The target is the pyocin activator protein PrtN from Alteromonadales.

Target sequence: MTEKEKQELAKQLEADLLKLYDSPILNLEQLKRALNYRSVAAVKQAINRNTFPVPTLVMPNRRNRFALAKDVAAFLAKQAFNKKE

Starting nanobody, numbered sequentially along the chain: QVQLVESGGGLVQAGGSLRLSCAASGFISSIDYVYWYRQAPGKEREWVAAIDLGSGDTRYADSVKGRFTISRDNAKNTVYLQMNSLKPEDTAVYYCNVLERITPTTLKEYWGQGTQVTVSA

All structures and binding effects here are computed predictions, not measurements.

Problem: Would the binder mutation L99Y be a predicted gain or loss for binding?

Solution: A gain. In CDR3, leucine lies against target P24 and I25, while tyrosine reaches target I25, L57 and L68 in a shifted pose. The larger ring probably covers this hydrophobic patch more fully. This candidate becomes the template, the design that further mutations build on.

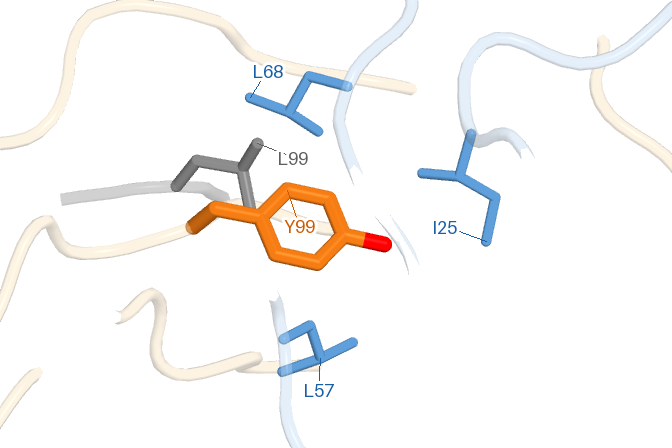
L99Y near target I25, L57 and L68, with the old binder overlaid on the new pose (old side chain gray, new orange, target blue). The close-ups each come from a single predicted structure, whose polar contacts are dashed; a bond that most other predictions lack is treated as absent in the text.

Problem: What's the predicted binding outcome of T105N?

Solution: No meaningful shift, so the template stays. Either CDR3 residue hydrogen-bonds to target T56 backbone to backbone, which may explain why the swap matters little.

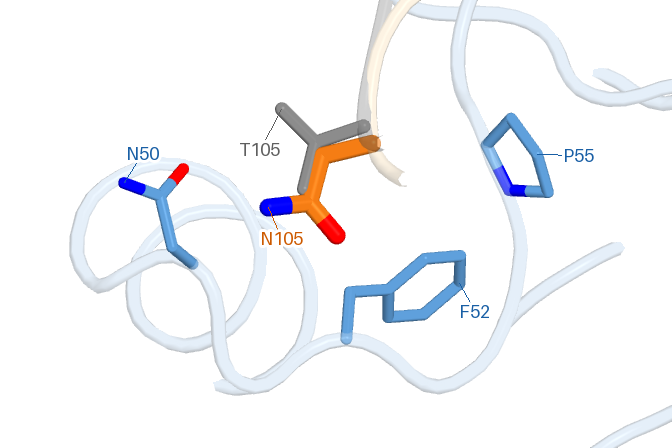
T105N near target N50, F52 and P55.

Problem: Suppose T106N were present. Would the nanobody be a poorer predicted binder?

Solution: No, about as good as before. In CDR3, threonine grazes target P55 and T56, whereas asparagine rests on target V58. The new contact brings no evident benefit, and the template stands.

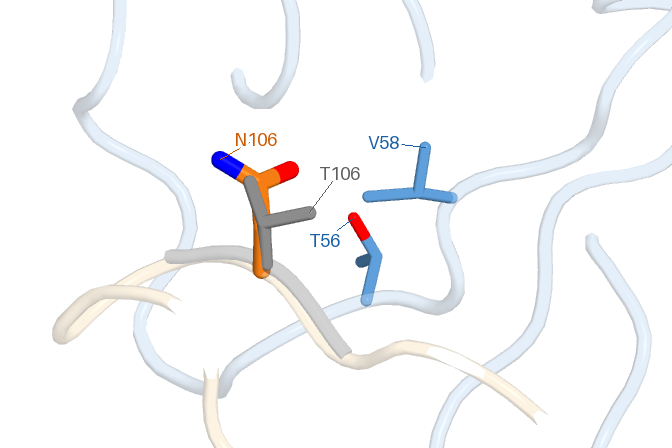
T106N beside target T56 and V58.

Problem: Good or bad for predicted binding: Y33K+Y99M?

Solution: Very bad, and both are dropped. Y33 in CDR1 lies against target L68 and K70, and Y99 covers the hydrophobic patch, but the candidate cannot be placed reliably. A lysine near target K70 may be repelled, and methionine may fill the patch less well, though their effects cannot be separated.

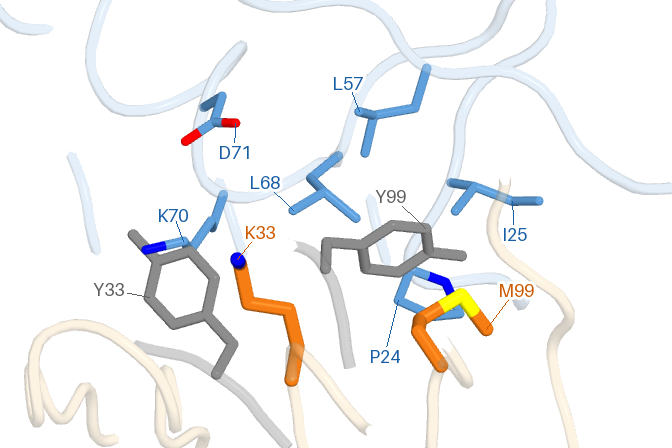
Y33K+Y99M with target P24, I25, L57, L68, K70 and D71.

Problem: Would D52M be a gain or a loss for modelled binding?

Solution: A large loss, so aspartate stays. D52 in CDR2 forms a salt bridge with target K70, and with methionine no dependable pose emerges. That charge pair is probably an anchor that a neutral side chain cannot replace.

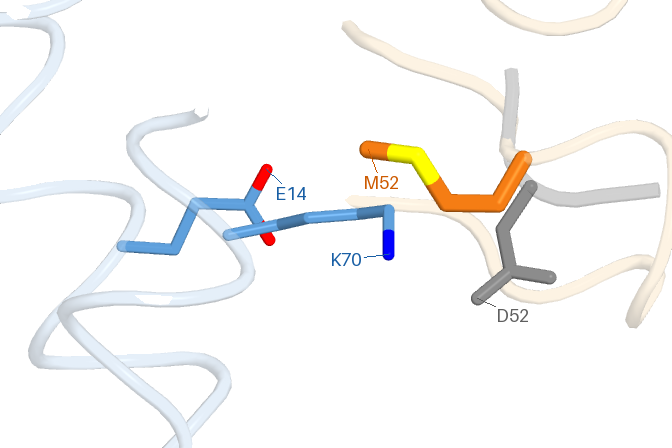
D52M near target E14 and K70.

Problem: What's the computed binding outcome of D57V+R101L?

Solution: A steep reduction, and neither is kept. In CDR2, V57 still touches target K11 but lacks aspartate's salt bridge to it. In CDR3, L101 gives up arginine's bridge to target D71 and only brushes target L57. The pose shifts, and either lost charge pair could be responsible.

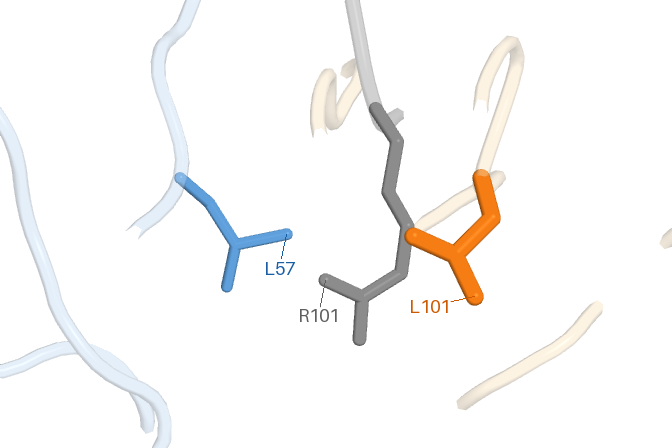
R101L near target L57, with the old binder overlaid on the new pose.

Problem: Suppose S55D+T106N were present. Would predicted binding be poorer?

Solution: No, better, and both mutations enter the template. In CDR2, S55 has no lasting target contact, whereas D55 forms a salt bridge with target K11. N106 again rests on target V58. Since T106N alone was neutral, the new bridge is the likely cause, even though binder D57 now sits near the like-charged target E14.

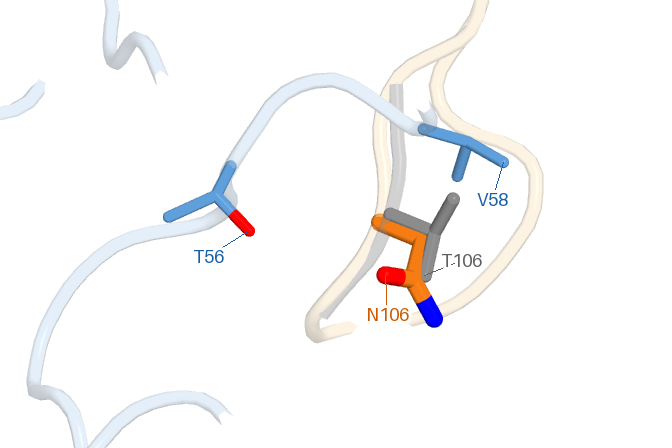
T106N next to target T56 and V58.

Problem: Good or bad for expected binding: Y35F+D55V?

Solution: Very bad, so the template holds. Without its hydroxyl, residue 35 in CDR1 keeps target P24 but trades target L68 for I25. Valine at 55 loses the bridge to target K11. The pose moves, and binder framework residue W47 leaves target L18. Either mutation may contribute.

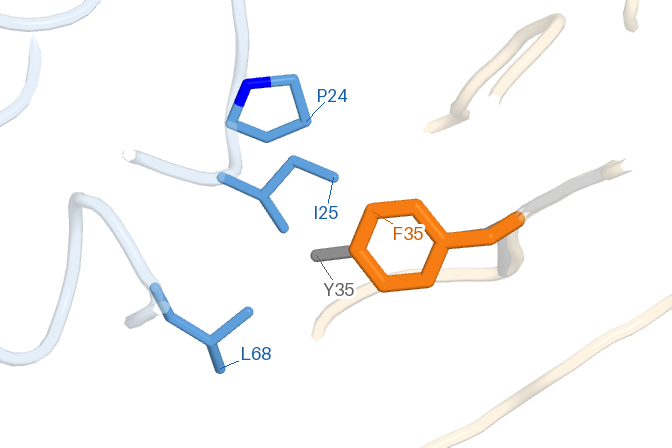
Y35F near target P24, I25 and L68, with the old binder overlaid on the new pose.

Problem: Would N106K be a predicted gain or loss?

Solution: Neither one, and asparagine remains. Both side chains lie against target V58, and lysine finds no charge partner. The position seems tolerant of different polar residues.

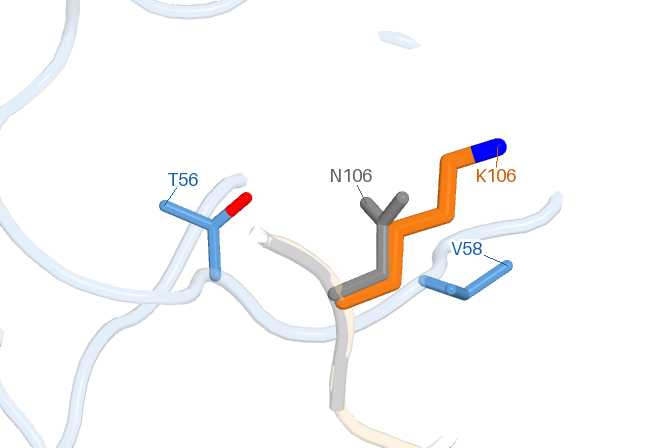
N106K beside target T56 and V58.

Problem: What's the modelled binding outcome of Y99E?

Solution: A sharp reduction, so tyrosine stays. Its ring covers target I25, L57 and L68, while the glutamate candidate has no trustworthy pose. Burying a charge against these nonpolar residues is probably costly.

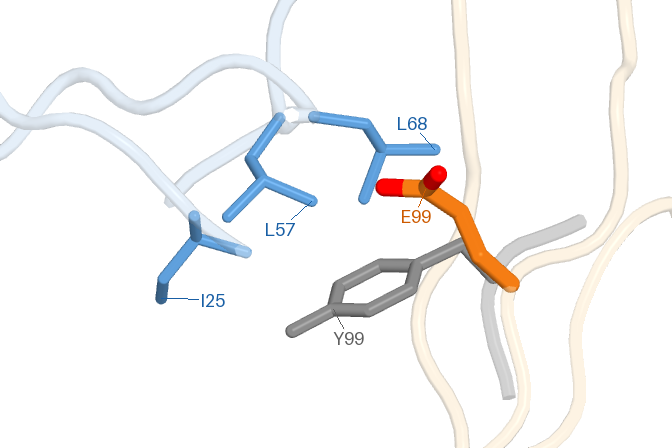
Y99E near target I25, L57 and L68, with the candidate overlaid on the template's pose.

Problem: Suppose Y33T were present. Would the nanobody be expected to bind more poorly?

Solution: No, better, and this becomes the template. Tyrosine leans on target L68 and K70, whereas threonine hydrogen-bonds to K70. Binder D32 also gains a salt bridge to that lysine, and binder D57 is no longer close to target E14. A small polar residue plausibly lets the loop engage the lysine's charge, outweighing the lost packing.

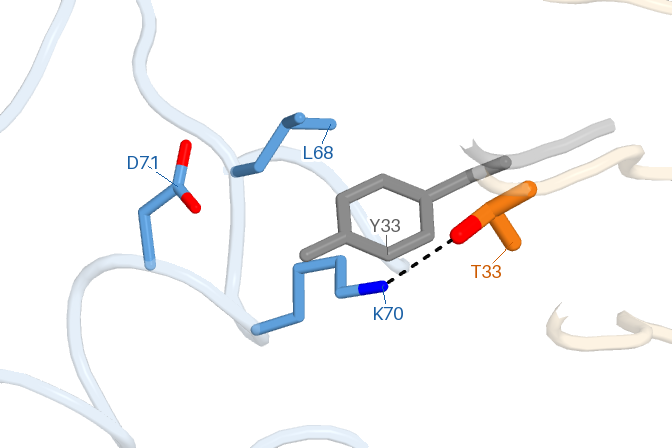
Y33T near target L68, K70 and D71.

Problem: Good or bad for predicted binding: T105N on this template?

Solution: Neither good nor bad, so threonine remains. The backbone hydrogen bond to target T56 again survives the swap.

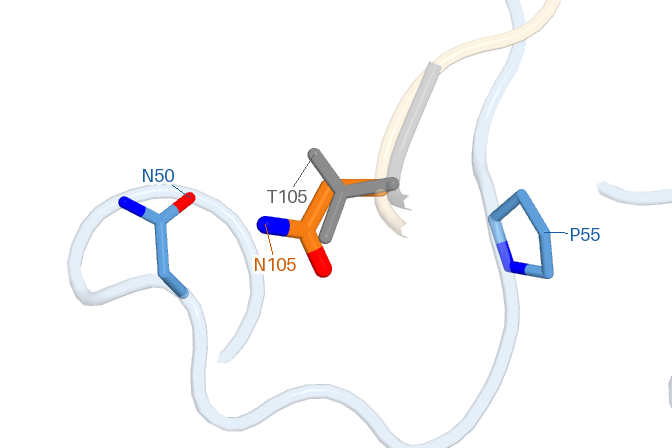
T105N near target N50 and P55.

Problem: Would T105Y+E109W be a gain or a loss for computed binding?

Solution: A loss, and both are discarded. Y105 lacks the backbone bond to target T56 and only skims target P53 and P55. Also in CDR3, W109 adds target I25 to glutamate's contact with target L57. Elsewhere, binder D32 and T33 lose their bonds to target K70. The added bulk may unseat these polar contacts, but neither ring can be singled out.

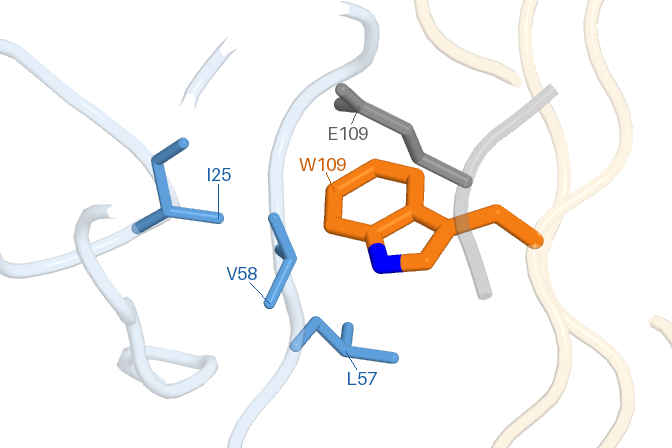
E109W near target I25, L57 and V58.

Problem: What's the predicted binding outcome of D52L+Y99F?

Solution: A large reduction, leaving the template unchanged. F99 covers the same patch as tyrosine, but L52 loses the salt bridge to target K70 and scarcely reaches target E14. Hydrogen bonds from binder T33 to target K70 and from binder R59 to the target K11 backbone also vanish. The D52M result points toward position 52, although a role for the tyrosine hydroxyl is not excluded.

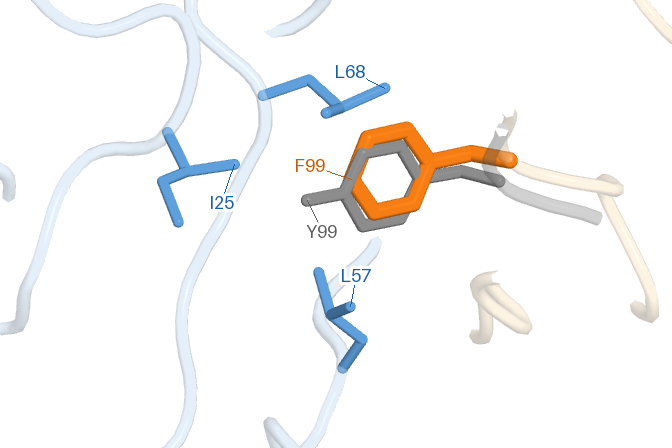
Y99F near target I25, L57 and L68.

Problem: Suppose L107I were present. Would modelled binding be poorer?

Solution: No, about as good as before, and leucine stays. In CDR3, isoleucine loses target P55 but keeps the packing against target T56, L57 and L68 and the backbone bonds to target T56 and V58. These similar hydrophobic residues seem to do the same job.

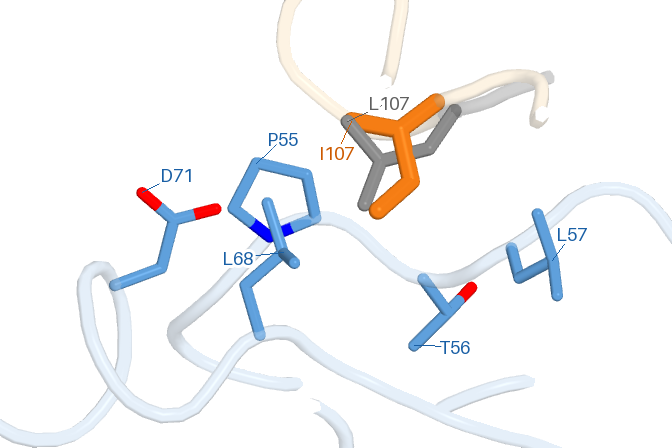
L107I among target P55, T56, L57, L68 and D71.

Problem: Good or bad for expected binding: I102M?

Solution: Neither, and it is not adopted. This CDR3 isoleucine only grazes target V58, and methionine makes no persistent contact, so little appears to be at stake.

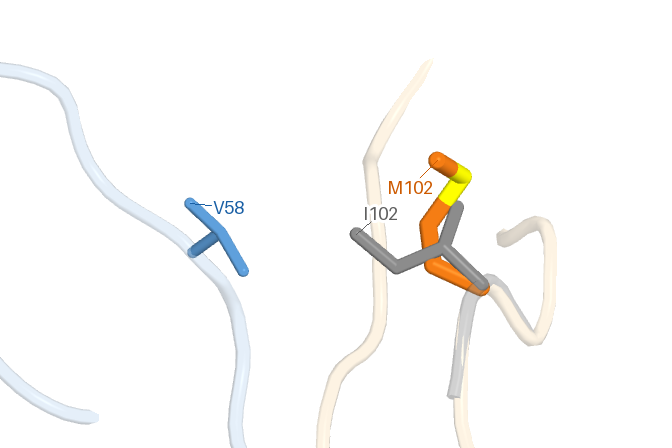
I102M near target V58.

The best design carries Y33T+S55D+Y99 from L99Y, together with T106N, and is predicted to bind far better than the start, with a confidently modelled interface.

Final sequence: QVQLVESGGGLVQAGGSLRLSCAASGFISSIDTVYWYRQAPGKEREWVAAIDLGDGDTRYADSVKGRFTISRDNAKNTVYLQMNSLKPEDTAVYYCNVYERITPTNLKEYWGQGTQVTVSA

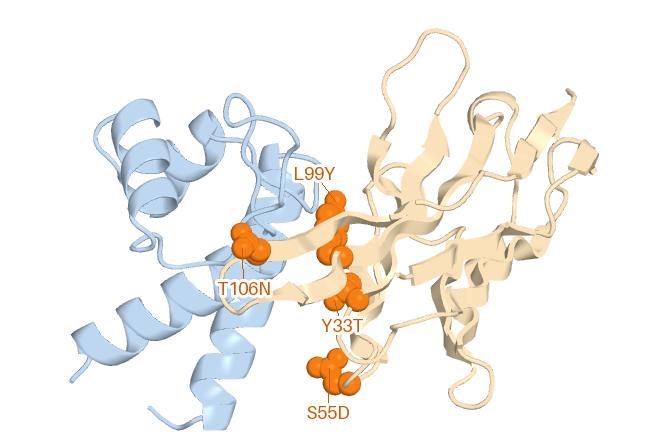
The final complex, with the target pale blue, the binder pale orange and side chains that differ from the start as orange spheres.

The predictions favor a hydrophobic core supported by matched charges. Target I25, L57 and L68 suit tyrosine at binder position 99, with leucine or isoleucine at 107 alongside and the CDR3 backbone bonded to target T56 and V58. Binder Y35, Y37 and W47 cover target P24. Target K70 favors aspartates at binder 32 and 52 and a small hydrogen-bonding residue at 33. Target K11 pairs with aspartates at binder 55 and 57, while binder R59 and R101 meet target E14 and D71.

Binder positions 102, 105 and 106 tolerate the modest swaps tried singly. The predictions argue against a negative charge at 99, against replacing salt-bridging residues with hydrophobic ones, most clearly at 52, and against bulky rings at 105 and 109 together.